# Substitutions in a nanobody against a STAS/SEC14 domain protein

The target was a STAS/SEC14 domain-containing protein from Pseudomonadota, possibly one domain of a longer chain. Its binding site was a largely helical surface bearing aromatic, aliphatic and polar side chains. Nothing was measured in a laboratory: the structures were predicted, and every effect was judged by computation.

Target sequence: MPAEILYRKDPEGLVFIYTGDVIGADIIGVNDKIADQKDCTYQISDFSRANSIKITPKELHRIAIQDCSIPEQYKLEKMAIIGNKAKYARLVDLYYTFAEIWVGKQRQYETRTFDTIEEANEWIGLK

Starting nanobody: QVQLQESGGGLVQAGGSLRLSCAASGNDDDLYLLGWYRQAPGKEREFVAAIDTDGLKKYADSVKGRFTISRDNAKNTVYLQMNSLKPEDTAVYYCASLVTRYWGQGTQVTVSS

Predicted structure:
């Protein structure tokens, strides 16, 4: 299912909320729809309400390309992924393999995974 | 489960060539991204080359232009053609599934000067 996209202020950021049965096309489609977001300092991808997450290696490769193609002049500093860390640890490891090894572009922002929105907000510095 | 069997290693003089093969088995997603790592004596294992099912390839800088990776998807076999070999290419070469992070037992390549 397509994600709900929320734009936040003070500081500017994007929140993607995924529900239902999530496939890689949903994530790719969200990333394709993002307009000029050069002032956002963080992104949160919240999968905590998803029933399932099934992303093929090919789809995950494309997601890594999208993430590594974010322009360097953008203000993005932190990208948080929220979901069951233990259940999806292999998927996250594969994402980093694609992003760091296979695509291999330097990213100006840090990515981290969390079990809860509260942990992610603390890391980002939101109140 | 992923199974990986390397072959084709050996002793070769500098400037020579070898072709490594890796027979892979497993489900299609686990075999999406296959490649080669190598480990020289006293050094950490390092990435050499990888190839996905669509034929997109990536190489470590140290082997670009000398090594060529290819795959036969019908046989789930990956090949590493190694040309213009140098003594510093001496290592155990491991076939790997980058999706699962499993690798085989390795095959020794020794390049004499």
């Amino acid at each position: 299912m397509p994600a709900e996209i929320l734009y936040r202020k003070d500081p500017e950021g994007l929140v993607f909320i995924y529900t239902g049965d999530v496939i890689g096309a949903d994530i790719i489609g969200v990333n394709d729809k993002i307009a000029d977001q050069k002032d956002c300092t963080y992104q949160i991808s919240d999968f905590s309400r998803a029933n399932s997450i099934k992303i093929t290696p090919k789809e995950l490769h494309r997601i890594a390309i999208q993430d590594c193609s974010i322009p360097e002049q953008y203000k993005l500093e932190k990208m948080a992924i929220i979901g069951n860390k233990a259940k999806y640890a292999r998927l996250v490891d594969l994402y980093y393999t694609f992003a760091e090894i296979w695509v291999g572009k330097q990213r100006q922002y840090e990515t981290r995974t969390f079990d809860t929105i509260e942990e992610a907000n603390e890391w980002i510095g939101l109140k | 489960q992923v199974q990986l069997q390397e072959s084709g290693g050996g002793l070769v003089q500098a400037g020579g060539s070898l072709r490594l093969s890796c027979a892979a088995s497993g489900n299609d997603d686990d075999l999406y991204l296959l490649g080669w790592y190598r480990q020289a004596p006293g050094k950490e294992r390092e990435f050499v080359a990888a190839i996905d099912t669509d034929g997109l390839k990536k190489y470590a800088d140290s082997v670009k232009g000398r090594f060529t990776i290819s795959r036969d998807n019908a046989k789930n076999t990956v090949y590493l053609q190694m040309n213009s070999l140098k003594p510093e290419d001496t290592a155990v070469y491991y076939c790997a599934s980058l999706v699962t992070r499993y690798w085989g037992q390795g095959t020794q390549v020794t390049v004499s000067s």

Numbering ran sequentially along each chain, without an antibody scheme.

## 1. Positions 33 and 100

With L to P at position 33 and T to S at position 100, the nanobody was predicted to bind far worse than the start. In CDR1, L33 had rested against target F98 and W102, while T100 in CDR3 grazed target R90. The variant could not be placed reliably. Proline may have distorted CDR1, but neither substitution was tested alone.

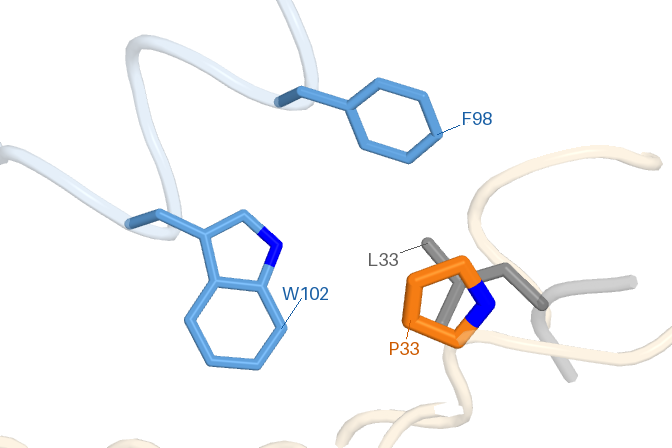
L to P at position 33, with the old side chain in gray, the new one in orange, and target F98 and W102 in blue. The close-ups each come from a single predicted structure, whose polar contacts are dashed; the description keeps to bonds found in a majority of the models.

## 2. Position 57

K to Q at position 57 left predicted binding about the same. Both side chains at this CDR2 position only brushed target W102, suggesting that the charge mattered little. The starting design was retained.

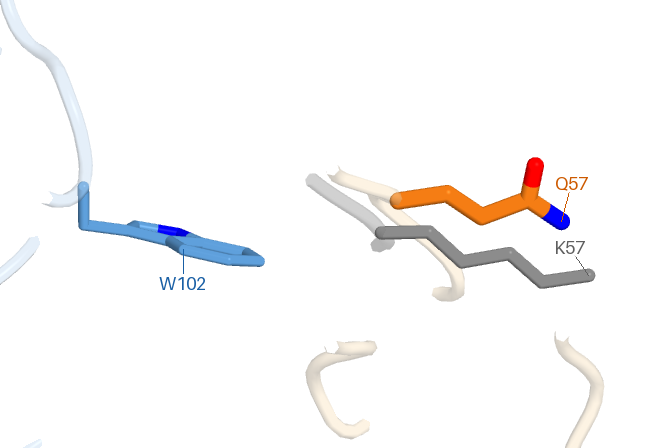
K to Q at position 57, with target W102.

## 3. Position 33

L to E at position 33 underperformed the start in silico. No dependable complex emerged, but a carboxylate would plausibly be costly to bury where leucine had met the rings of target F98 and W102.

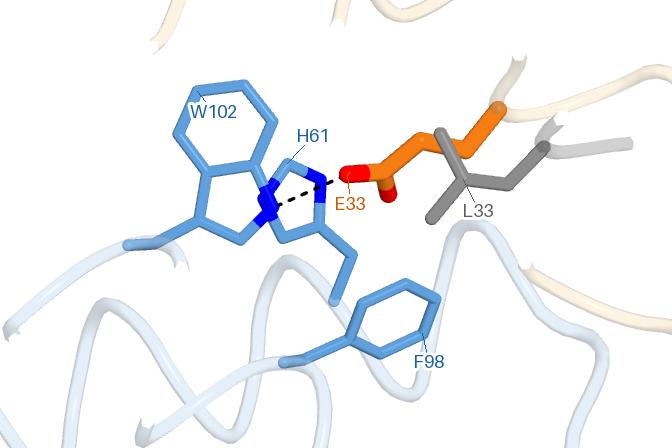
L to E at position 33, with target H61, F98 and W102.

## 4. Positions 33 and 100

Combining L to M at position 33 with T to I at position 100 gave a design predicted to bind better. M33 kept the contact with target F98 and exchanged W102 for H61, while I100 still only grazed target R90. Binder K58 and L98 gained packing against target I101, and binder A50 and K58 lost it against W102. Flexible, nonpolar methionine may have fitted the rings better, although its contribution was not isolated. This became the best design so far.

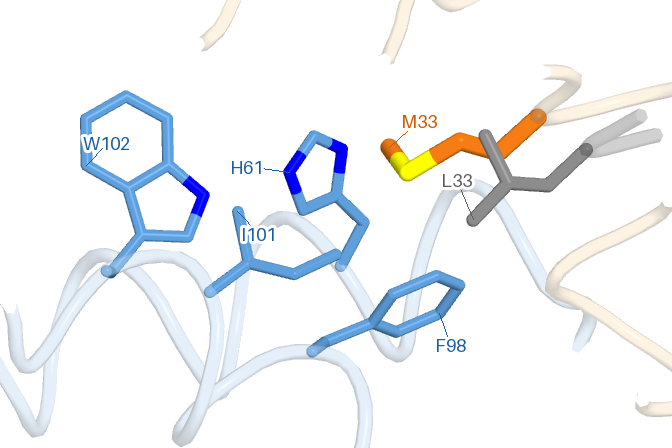
L to M at position 33, with target H61, F98, I101 and W102.

## 5. Positions 52 and 54

D to I at position 52 with D to K at position 54 underperformed the best design so far in silico. In CDR2, D52 had skimmed target H61, whereas I52 lay against target W102. D54 had formed a salt bridge with target K58, and its replacement brought two positive charges together. That repulsion probably contributed, though binder Y32 and M33 also lost packing against target H61.

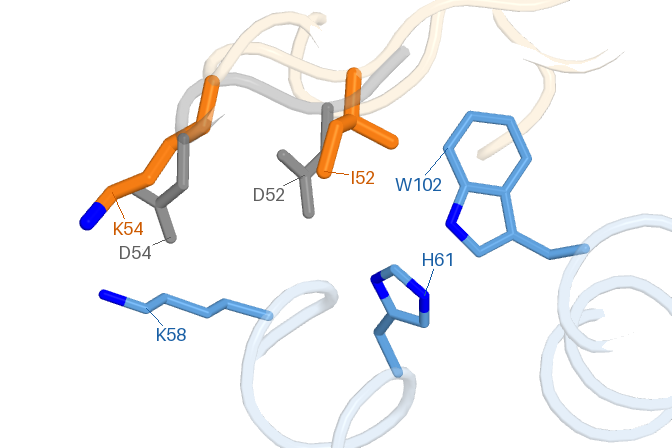
D to I at position 52 and D to K at position 54, with target K58, H61 and W102.

## 6. Position 98

After L to H at position 98, the nanobody was predicted to bind worse. This CDR3 residue moved from target I101 to W102, as did framework residue F47, and binder K58 also lost its packing on I101. Several new contacts with W102 apparently did not compensate for the rearrangement.

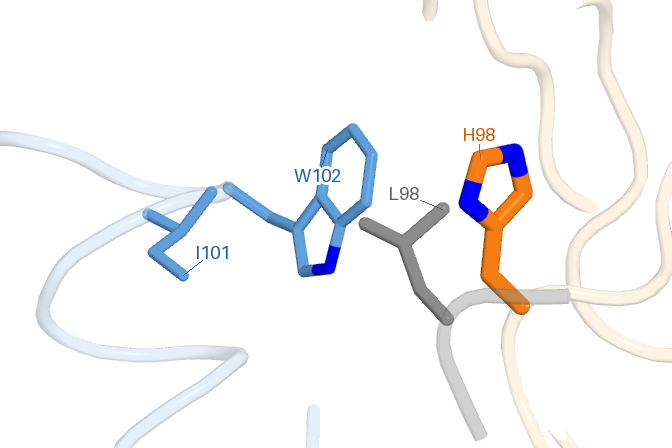
L to H at position 98, with target I101 and W102.

## 7. Positions 29 and 98

A trial pairing D to N at position 29 with L to A at position 98 underperformed in silico. N29 preserved the CDR1 contact with target P57, but the short A98 lost target I101 and scarcely reached L94. Binder M33 also left target H61. The lost packing may have outweighed a new salt bridge between binder R101 and target D93.

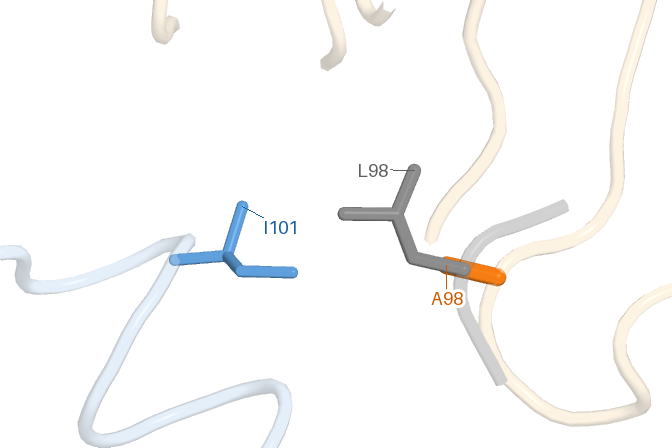
L to A at position 98, with target I101.

## 8. Position 29

The variant carrying D to G at position 29 was predicted to bind worse. Aspartate had leaned on target P57, which glycine hardly reached. Removing the side chain probably cost useful packing and may also have loosened CDR1.

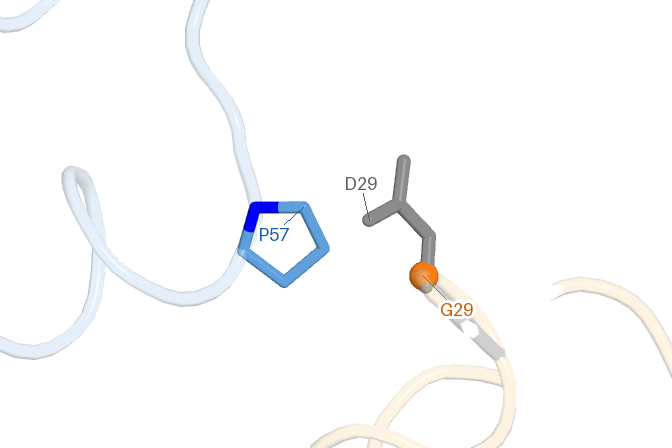
D to G at position 29, with target P57.

## 9. Positions 32 and 33

Together, Y to I at position 32 and M to S at position 33 underperformed by a wide margin in silico. Y32 had contacted target P57, K58, H61 and F98 and hydrogen-bonded to H61. Isoleucine kept those neighbours without the bond, while serine reduced methionine's packing to glancing contacts with target H61, F98 and W102. Either loss could have contributed.

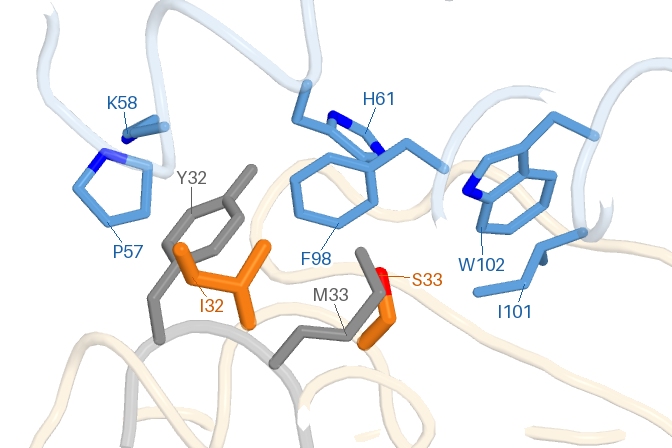
Y to I at position 32 and M to S at position 33, with target P57, K58, H61, F98, I101 and W102.

## 10. Positions 56 and 98

L to M at position 56 with L to E at position 98 roughly matched the best design so far in silico. In CDR2, residue 56 shifted from target W102 to H61, while E98 gave up target I101 and only skirted L94. Binder M33, A50 and K58 gained contacts with target W102. Gains may have balanced losses, so leaving I101 was not invariably penalized. Neither substitution was kept.

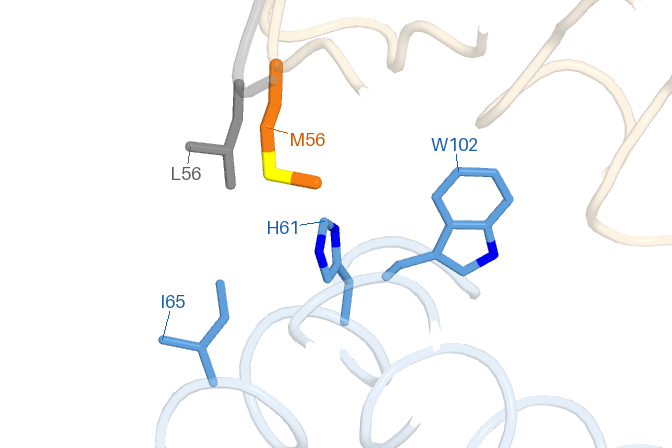
L to M at position 56, with target H61, I65 and W102.

## 11. Position 32

With Y to N at position 32, the design was predicted to bind far worse. It yielded no trustworthy binding geometry. Asparagine can form hydrogen bonds, but it was presumably too short to replace a tyrosine spanning target P57, K58, H61 and F98.

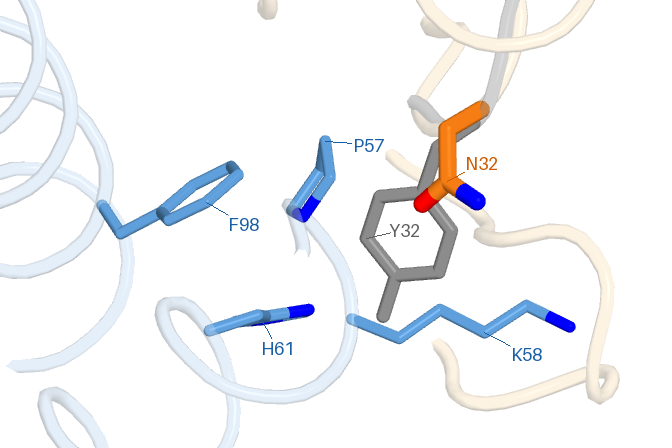
Y to N at position 32, with target P57, K58, H61 and F98.

## 12. Positions 29 and 58

D to E at position 29 with K to S at position 58 outperformed the best design so far in silico. E29 maintained the contact with target P57. In CDR2, S58 lay against target I101 as lysine had and added a hydrogen bond to its backbone, while binder D52 settled onto target H61. The smaller serine may have allowed a closer fit, but the two effects were not separated. Both substitutions were carried forward.

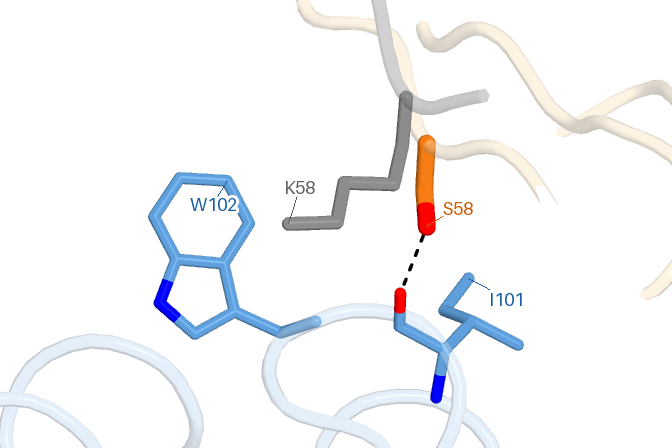
K to S at binder position 58, with target I101 and W102.

## 13. Position 98

L to I at position 98 produced a nanobody predicted to bind better. Both isomers packed against target I101, which lost its contact with binder M33 and its backbone hydrogen bond to binder S58. The contacts therefore did not explain the gain, though isoleucine's branching near the backbone may have suited CDR3. This became the best design so far.

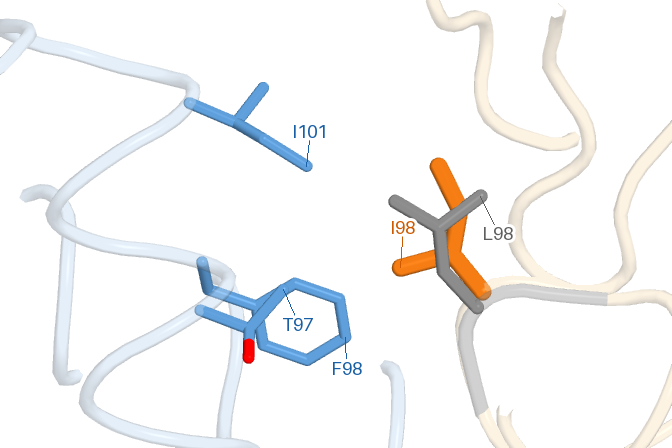
L to I at position 98, with target T97, F98 and I101.

## 14. Positions 32 and 54

Y to S at position 32 with D to P at position 54 greatly underperformed in silico. The complex could not be modelled with confidence. The pair removed both the tyrosine bonded to target H61 and the carboxylate paired with target K58, and proline may additionally have strained CDR2.

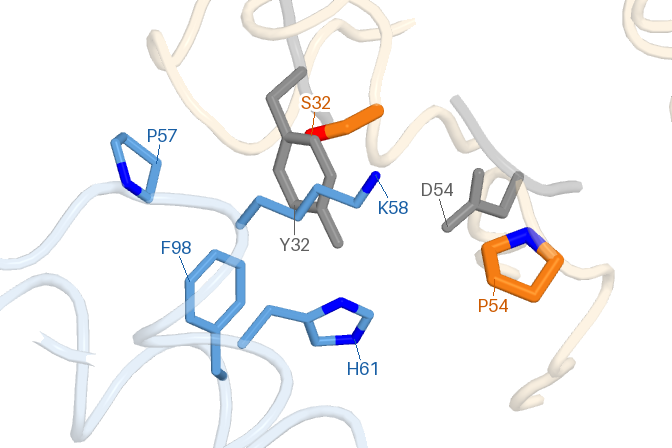
Y to S at position 32 and D to P at position 54, with target P57, K58, H61 and F98.

## 15. Position 32

Following Y to L at position 32, the nanobody was predicted to bind far worse. Leucine still met target P57 and K58 but lost F98 and H61, including the hydrogen bond. Binder S58 regained its bond to the backbone of target I101 without rescuing the design. Hydrophobicity alone thus seemed insufficient at position 32.

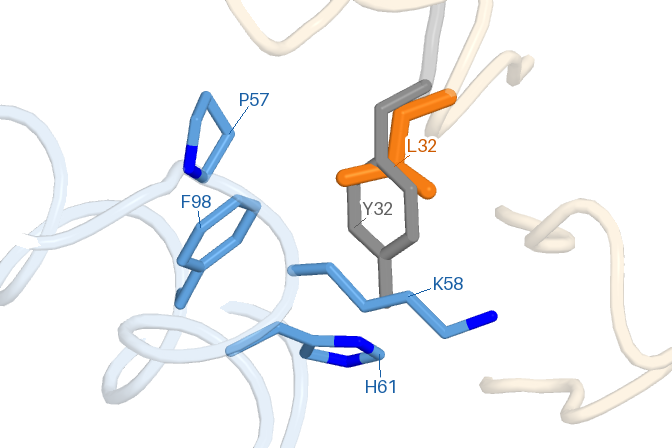
Y to L at position 32, with target P57, K58, H61 and F98.

## 16. Positions 50 and 99

The combination of A to Q at position 50 and V to L at position 99 underperformed severely in silico. A50 in CDR2 had lightly touched target I101, and V99 in CDR3 had sat against target P57. The larger replacements may have crowded the interface, but there was no reliable complex in which to check this.

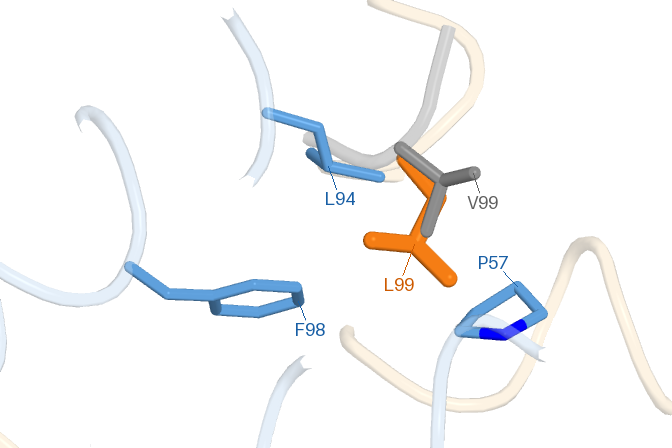
V to L at position 99, with target P57, L94 and F98.

## 17. Positions 32 and 99

With Y to L at position 32 and V to P at position 99, the design was predicted to bind far worse. Its placement was uncertain. The leucine substitution had been very damaging alone, so any further cost of disturbing V99's contact with target P57 could not be distinguished.

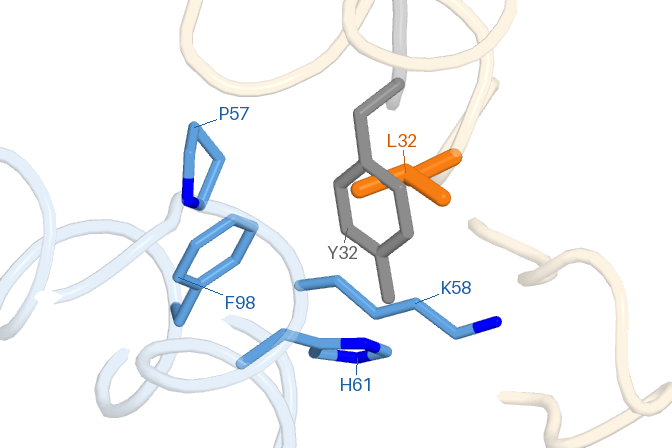
Y to L at position 32, with target P57, K58, H61 and F98.

## The final design and the target's preferences

The best design overall came from trial 13 and was predicted to bind far better than the start, with a confidently modelled interface. It carried D to E at position 29, L to M at position 33, K to S at position 58, L to I at position 98 and T to I at position 100.

Final nanobody: QVQLQESGGGLVQAGGSLRLSCAASGNDEDLYMLGWYRQAPGKEREFVAAIDTDGLKSYADSVKGRFTISRDNAKNTVYLQMNSLKPEDTAVYYCASIVIRYWGQGTQVTVSS

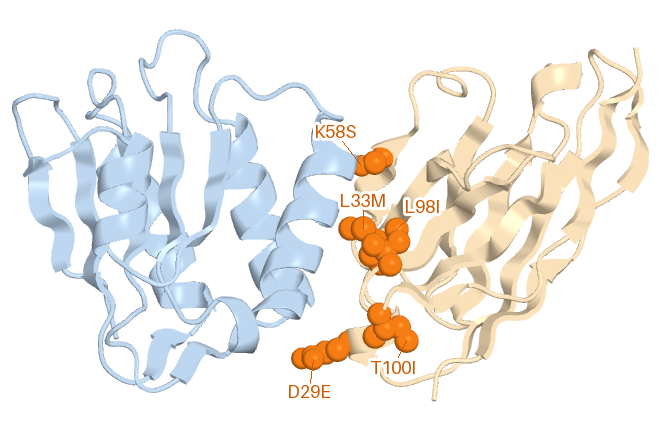
The final complex, with the target in pale blue, the binder in pale orange and the side chains that differ from the start as orange spheres.

The predictions most clearly favored tyrosine at binder position 32, where it spanned target P57, K58, H61 and F98 and hydrogen-bonded to H61. Beside it, they favored a sizeable nonpolar residue at position 33, with methionine reaching target H61 and F98. Isoleucine was preferred at position 98, joining binder F47 and S58 around target I101, while binder E29 and V99 covered target P57. In CDR2, the favored design kept D52 hydrogen-bonded to target H61, acidic D54 opposite target K58 and nonpolar L56 against target W102. E29, M33, S58 and I100 arrived in pairs, so their individual value remained unresolved.

The predictions disfavored every tested replacement of binder Y32, as well as glutamate at position 33, glycine at 29 and histidine at 98. On the weaker evidence of paired substitutions, they also argued against a positive charge at 54, serine at 33, alanine at 98, added bulk at 50 and 99, and proline at the contacting loop positions.